# Fitting a nanobody to a Photobacterium orphan protein

How does a binder grip a surface that mixes greasy side chains, polar groups and negative charge? The site on this Photobacterium orphan protein (the sequence may be a single domain of it) combines loops bearing proline, phenylalanine, isoleucine and several aspartates with helical glutamines and a tyrosine. Covering it means burying carbon while leaving polar groups with partners or water.

Target: MDKQQAIYQIMSFGPERDSAFSIYLNAEPSADNAPFIVTKPLLIKVLNKYLTHEIDDDDLEQWANLINFRDDIDGDAIEDWLYALGNQEMMGNNGNKKANIERMLALLNHQ

Starting nanobody: EVQLVESGGGVVQPGGSLRLSCVASRIDLSDSVMAWYRQTPGNQRDWLATITVNKKPLYADSVKGRFTVSRDNAKNTVYLQMNSLRPEDTALYYCRDTDYQYWGQGTLVTVSS

Predicted structure:
């Protein structure tokens, strides 16, 4: 597993996620300078895993924090969606987080 | 199954230009991020350029100003325009998909006088 495949396992909550952290965090800074781009399909995959209870609220917070704190993970393509996730209660609450995420998925899939 | 096929490699003199193509099948490039890498014998693959869904190009410092990545979503194709080629650009050139699961077979570029 190379560095980019490791980041993909981490960011997709893939089956090799635990071993991928060791590879990613121990990678030499100059080994692969490619930015990892967080895409709308990846966001859709993560939100579906949340709705099926494969990941929880803490996992989703960690996921967003990786995008915000890691220079080699680029979230520009989904920044409006990240903002909406962080401000669900402030952006017009529909009663619970699940319903808001289902609405986000409907909009993402419509595009 | 996803397939990536590179083409456009060949032999060129220093200072010359080539345009590489990467044609994808069974993946919609309009939702994808695509990247170009190159590899010389005995070395790891080096990242060169990335083109995002919104057509934002990103470049490694070693090729910035000489190489241009672009996409044509109607043809499901990503391009790498290589200008001012140097002998050290001699390598096997690969494209790579959004999920980092698939590589093309590579296309060989040889820069020699």
């Amino acid at each position: 597993m190379d560095k980019q495949q490791a980041i993909y396992q981490i960011m997709s909550f893939g089956p090799e996620r635990d071993s991928a952290f060791s590879i990613y965090l121990n990678a030499e800074p100059s080994a692969d300078n490619a930015p990892f781009i967080v895409t709308k399909p990846l966001l859709i995959k993560v939100l579906n895993k949340y709705l099926t209870h494969e990941i929880d609220d803490d996992d989703l917070e960690q996921w967003a924090n990786l995008i915000n704190f890691r220079d080699d993970i680029d979230g520009d393509a989904i920044e409006d969606w990240l903002y909406a996730l962080g401000n669900q209660e402030m952006m017009g609450n529909n009663g619970n987080k699940k319903a808001n995420i289902e609405r986000m998925l409907a909009l993402l899939n419509h595009q | 199954e996803v397939q990536l096929v590179e083409s456009g490699g060949g032999v060129v003199q220093p200072g010359g230009s080539l345009r590489l193509s990467c044609v994808a099948s069974r993946i919609d490039l309009s939702d994808s991020v695509m990247a170009w890498y190159r590899q010389t014998p005995g070395n790891q693959r080096d990242w060169l350029a990335t083109i995002t869904v919104n057509k934002k190009p990103l470049y490694a410092d070693s090729v910035k100003g000489r190489f241009t990545v672009s996409r044509d979503n109607a043809k499901n194709t990503v391009y790498l325009q290589m200008n001012s080629l140097r002998p050290e650009d001699t390598a096997l050139y690969y494209c790579r998909d959004t999920d980092y699961q698939y590589w093309g077979q590579g296309t060989l570029v040889t820069v020699s006088s």

All structures and outcomes here were computed, and no affinity was measured. Numbering runs sequentially along each chain, not by an antibody scheme.

At the start, the nanobody's V33 and T52 rested on target I37. Its framework Y37 lay against target D32, and W47 covered target N33, A34 and P35. Binder K56 and R96 formed salt bridges with target D76 and D2, respectively, while CDR3 reached the target's first helix. Each round was built on, and compared with, the best design so far.

## Round 1: T50Y/D99E

T50 in CDR2 grazed target I37, and D99 in CDR3 leaned on target Y8. Substituting both gave a poorer predicted binder, with no reliable pose. Tyrosine may have been too bulky, but the two effects could not be separated.

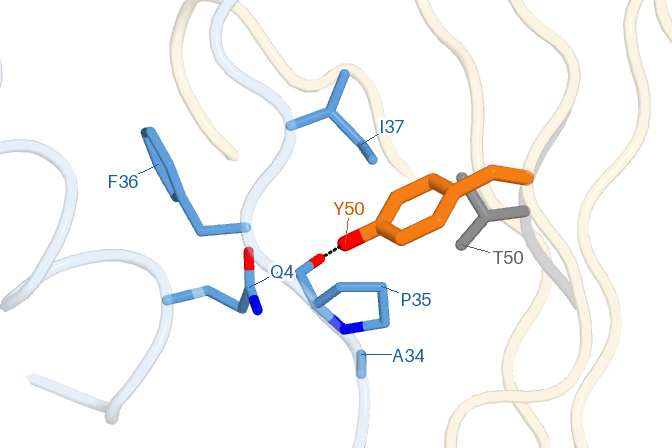
T50Y near target P35, F36 and I37, with the old side chain gray, the new one orange and target residues blue. Dashes in these pictures mark polar contacts in a single prediction; the text counts only contacts that most of the models share.

## Round 2: T98Q

T98 in CDR3 only brushed target T39. With glutamine there, predicted affinity rose sharply, and the substitution was kept. Q98 lay against target F36 and I37 and hydrogen-bonded to the I37 backbone. Its longer side chain probably brought an amide within reach of the loop's main chain.

Neighboring contacts shifted too. Binder Q101 settled on target Q5, D99 left target Y8, and Y100 lost its packing on target Q4 and its backbone hydrogen bond to Q5.

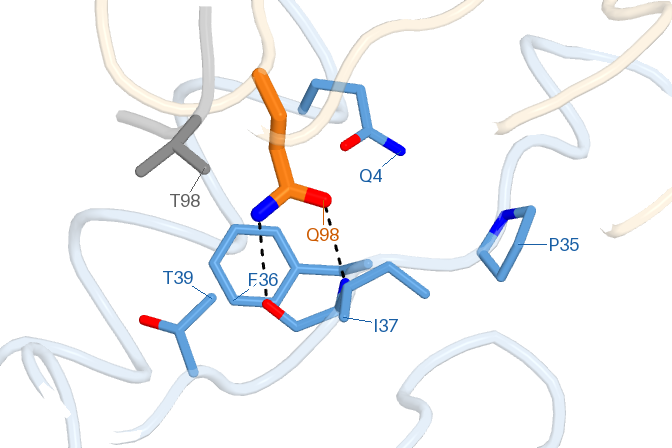
T98Q beside target F36, I37 and T39.

## Round 3: T50W/K56N

In CDR2, T50 lightly touched target P35 and I37, and K56 paired with target D76. The double substitution was predicted to be severely damaging, and no dependable pose emerged. Crowding by tryptophan, removal of the lysine's charge, or both could have been responsible.

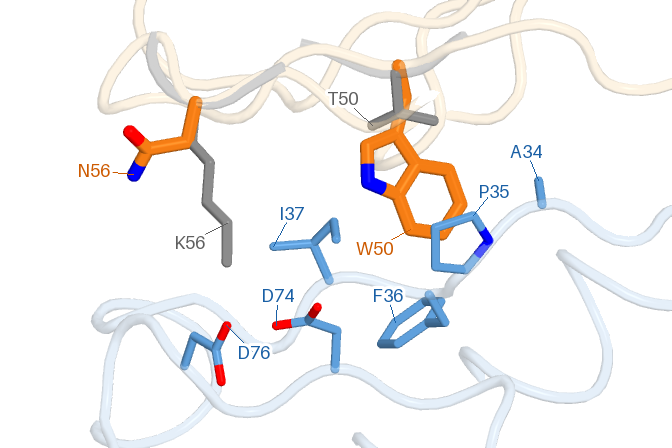
T50W/K56N overlaid on the earlier design's pose, near target P35, I37 and D76.

## Round 4: Q98V

Binder Q98 held target F36 and I37 through packing and the bond to the I37 backbone. Valine made a far poorer predicted binder that could not be placed with confidence. Short, branched and nonpolar, it presumably supplied neither the reach nor the hydrogen bond.

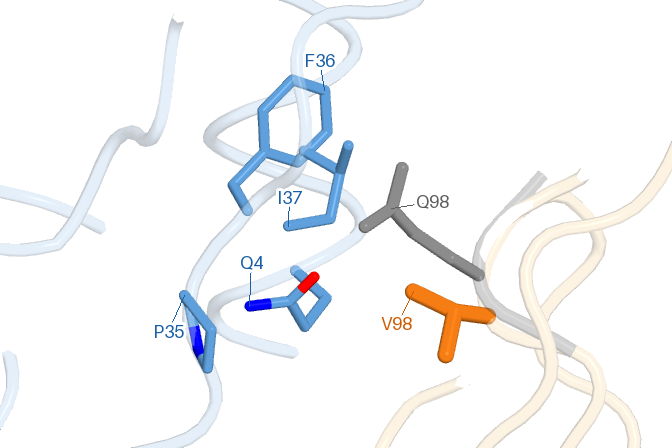
Q98V near target F36 and I37.

## Round 5: Q98M

The same glutamine, lying against target F36 and I37, was changed to methionine. Predicted affinity fell steeply, leaving no trustworthy pose. Methionine has similar length but no amide, which suggested that reach alone was insufficient.

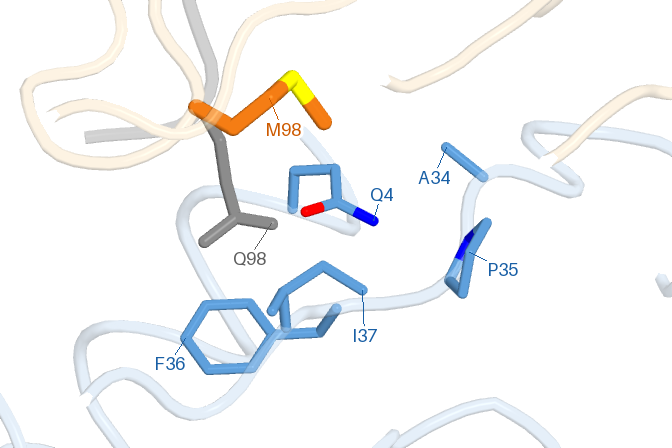
Q98M near target P35, F36 and I37.

## Round 6: Y100N/Q101L

In CDR3, Y100 now had no consistent target contact, while Q101 rested on target Q5. This pair was predicted to be advantageous and was carried forward. L101 stayed on Q5, N100 made no lasting contact, and binder D99 returned to target Y8. Leucine may have covered the methylenes of Q5 better, or asparagine may have let the loop resettle; neither was tested alone.

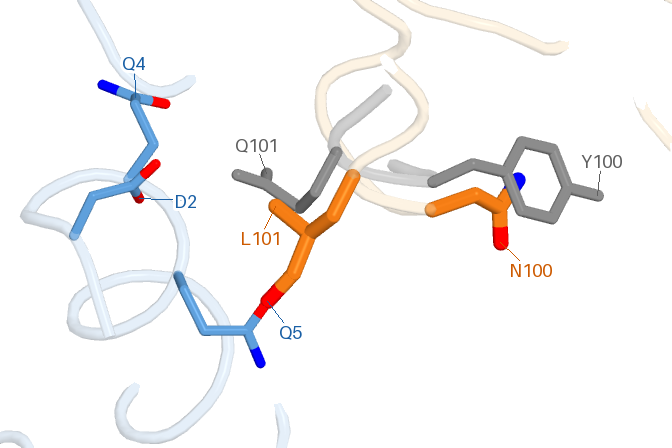
Y100N/Q101L near target D2, Q4 and Q5.

## Round 7: L29I/V53L

Neither L29 in CDR1 nor V53 in CDR2 was in steady contact with the target. Predicted affinity rose, and both substitutions were retained. I29 remained out of contact, but L53 reached target T39 and P41. Extra nonpolar contact with the threonine methyl and proline ring was a plausible cause, although an indirect effect of I29 could not be excluded.

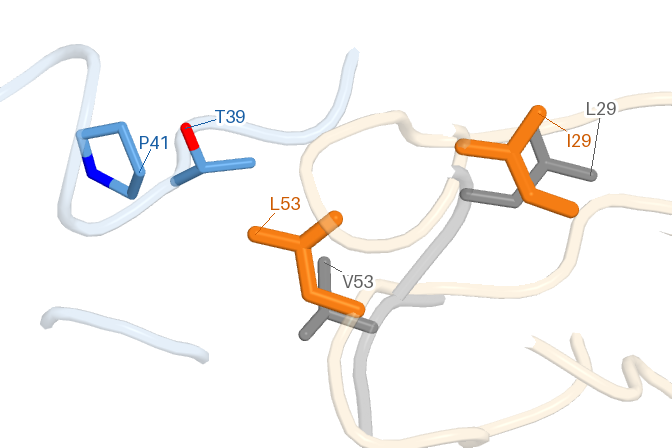
L29I/V53L, with target T39 and P41.

## Round 8: V33M/L53I

V33 in CDR1 sat against target I37, and binder L53 against target T39 and P41. The variant was a much poorer predicted binder, with an uncertain pose. Methionine might have overfilled the space beside I37, or isoleucine's earlier branching might have spoiled the fit at P41.

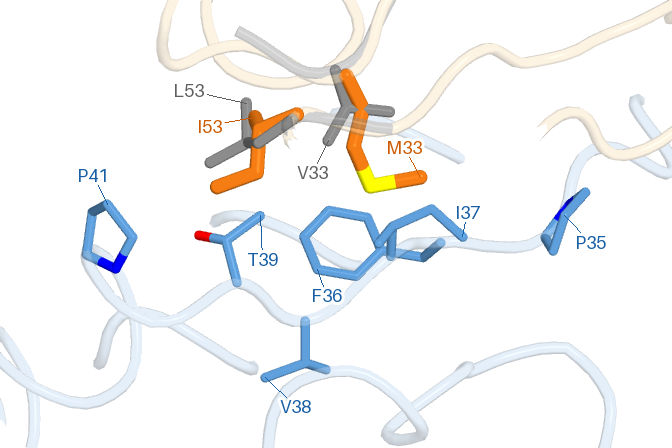
V33M/L53I overlaid on the earlier design's pose, near target I37, T39 and P41.

## Round 9: V33S

Binder V33, which touched target I37, was now substituted alone. Serine was predicted to be highly damaging and gave no convincing pose. A small hydroxyl-bearing side chain probably could not replace valine's snug hydrophobic contact.

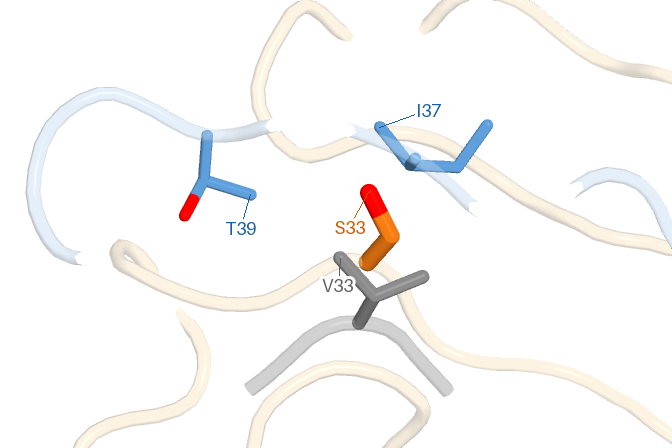
V33S near target I37 and T39.

## Round 10: L58R

L58 in CDR2 skimmed target P35, I37 and D74. With arginine, predicted affinity fell. Yet R58 packed against P35 and formed salt bridges with target D74 and D76, so the contacts did not readily explain the result. Exposed ion pairs may have gained too little to offset desolvation and the lost touch on I37.

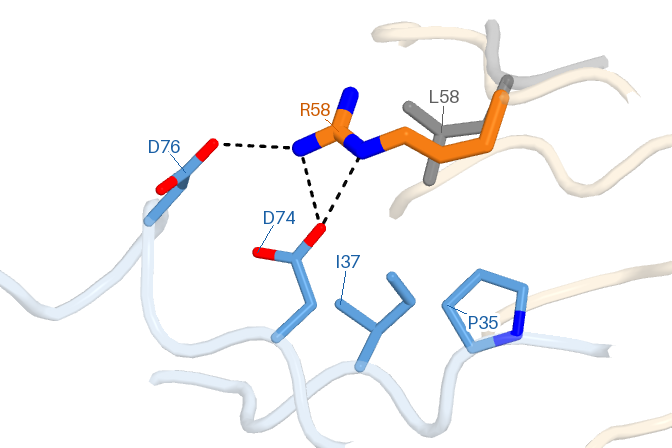
L58R among target P35, I37, D74 and D76.

## Round 11: L58F

The same leucine, loosely touching target P35, I37 and D74, became phenylalanine. This was predicted to be tolerated, with no real gain, so leucine stayed. The ring lay against P35 and I37, suggesting room for a larger hydrophobe but little reward for it.

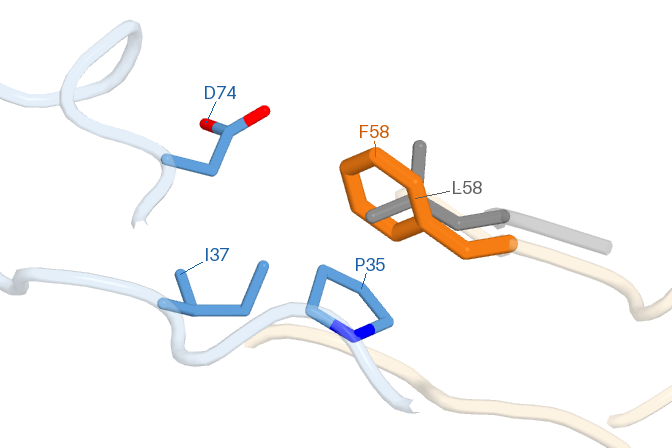
L58F beside target P35, I37 and D74.

## Round 12: S30A/Q98N

S30 in CDR1 had no persistent target contact, whereas binder Q98 gripped target F36 and I37. Predicted affinity dropped greatly, and the pose was unresolved. Asparagine keeps the amide but is one methylene shorter, so it may have fallen short of the I37 backbone. S30A could also have contributed.

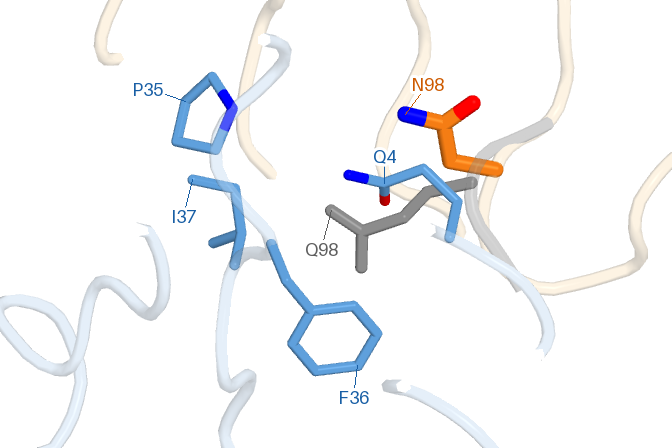
Q98N near target F36 and I37.

## Round 13: D99E/N100D

Binder D99 leaned on target Y8, and N100 now just grazed target Q5. Predicted affinity was essentially unchanged, and the pair was not adopted. E99 and D100 preserved those contacts, apparently accommodating extra length and charge. This hinted that T50Y had caused the loss in round 1, though the background differed.

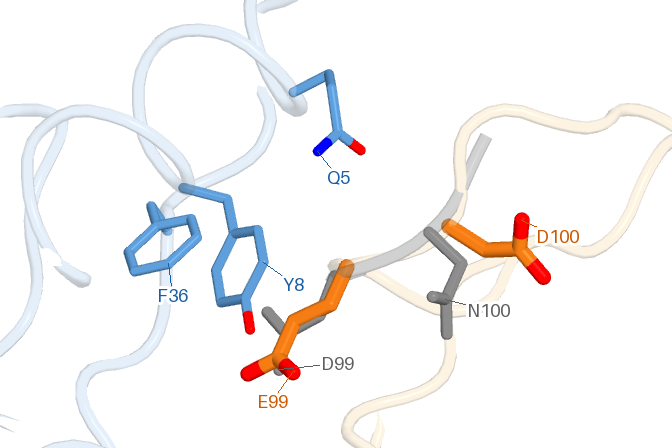
D99E/N100D beside target Q5 and Y8.

## Round 14: L101W

L101 in CDR3 rested on target Q5. Tryptophan made neither a better nor a poorer predicted binder, and leucine was retained. W101 also lay on Q5, so its added surface seemed to find nothing more to grip.

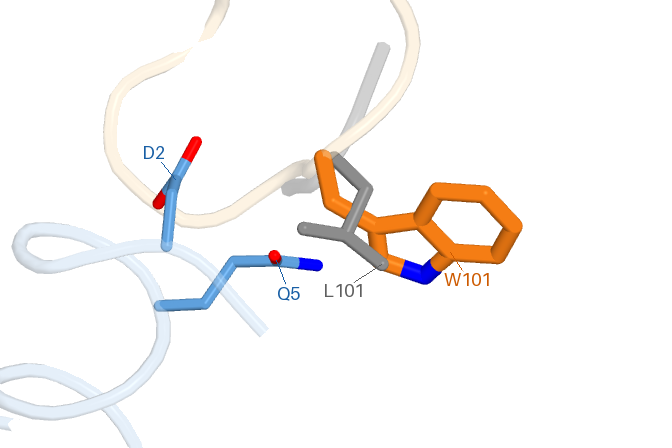
L101W near target D2 and Q5.

## Round 15: T50M/N100Q

Binder T50 brushed target P35 and I37, and N100 brushed target Q5. Together the substitutions were predicted to be very damaging, with no credible pose. Since position 100 had accepted other residues, crowding at 50 was the likelier cause, though unproven.

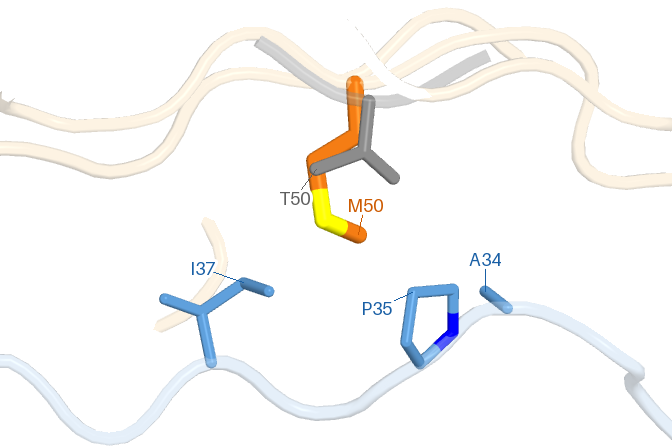
T50M near target A34, P35 and I37.

## Round 16: V33F/Q98F

Binder V33 and Q98 both contacted target I37, with Q98 also touching F36. Two phenylalanines produced a far poorer predicted binder whose placement was unreliable. The rings may have crowded the loop, and F98 had no side-chain group to bond with its backbone.

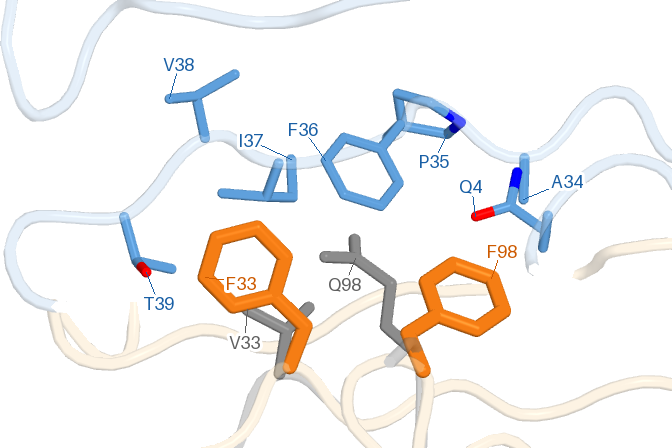
V33F/Q98F overlaid on the earlier design's pose, near target P35, F36 and I37.

## Round 17: D99I/N100H

Binder D99 lay against target Y8, while N100 made glancing contact with target Q5. Predicted affinity fell heavily. I99 only grazed target T39, and H100 made no stable contact.

Binder Q98 gained target Q4 but lost F36 and its bond to the I37 backbone. Binder L53 left target P41, and K56 gained a salt bridge with target D74. The pair seemed to have shifted the binder off its anchors, though neither substitution could be singled out.

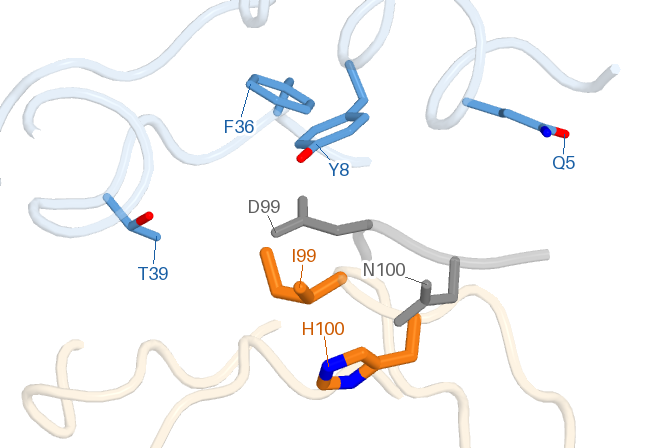
D99I/N100H near target Q5, Y8 and T39.

## The resulting design

The best design overall came from round 7 and carried L29I/V53L/T98Q/Y100N/Q101L. It was a far better predicted binder than the start, with a confidently modelled interface.

Final sequence: EVQLVESGGGVVQPGGSLRLSCVASRIDISDSVMAWYRQTPGNQRDWLATITLNKKPLYADSVKGRFTVSRDNAKNTVYLQMNSLRPEDTALYYCRDQDNLYWGQGTLVTVSS

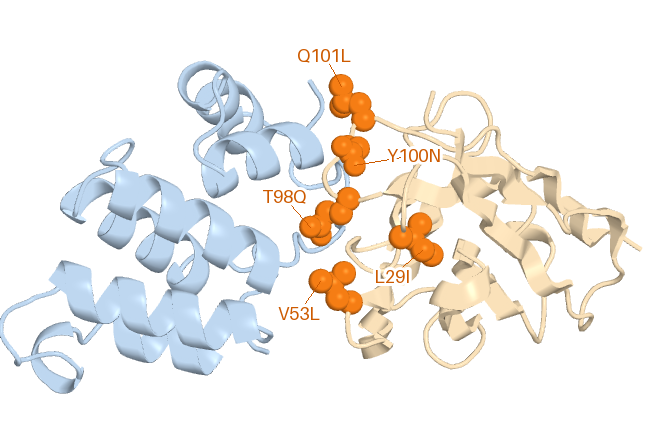
The final complex, with the target pale blue, the binder pale orange and side chains that differ from the start as orange spheres.

## What this target wants

The predictions favor a binder built around the target loop from P35 to I37. The clearest preference is glutamine at binder position 98, apparently long enough to pack there and able to bond with the I37 backbone. They also favor valine at 33 against target I37 and, less certainly, leucine at 53 against target T39 and P41.

Binder Y37, W47, T52, K56 and R96 supply the surrounding packing and polar contacts, though none was tested alone. There is more latitude in the binder at 58 (leucine or phenylalanine), 99 (aspartate or glutamate), 100 (asparagine or aspartate) and 101 (leucine or tryptophan).

The predictions argue against replacing Q98, putting serine at 33, or using arginine at 58 to chase the target's aspartates. Larger residues at 33 or 50 and the D99I/N100H combination also look unfavorable, although that evidence comes only from paired substitutions.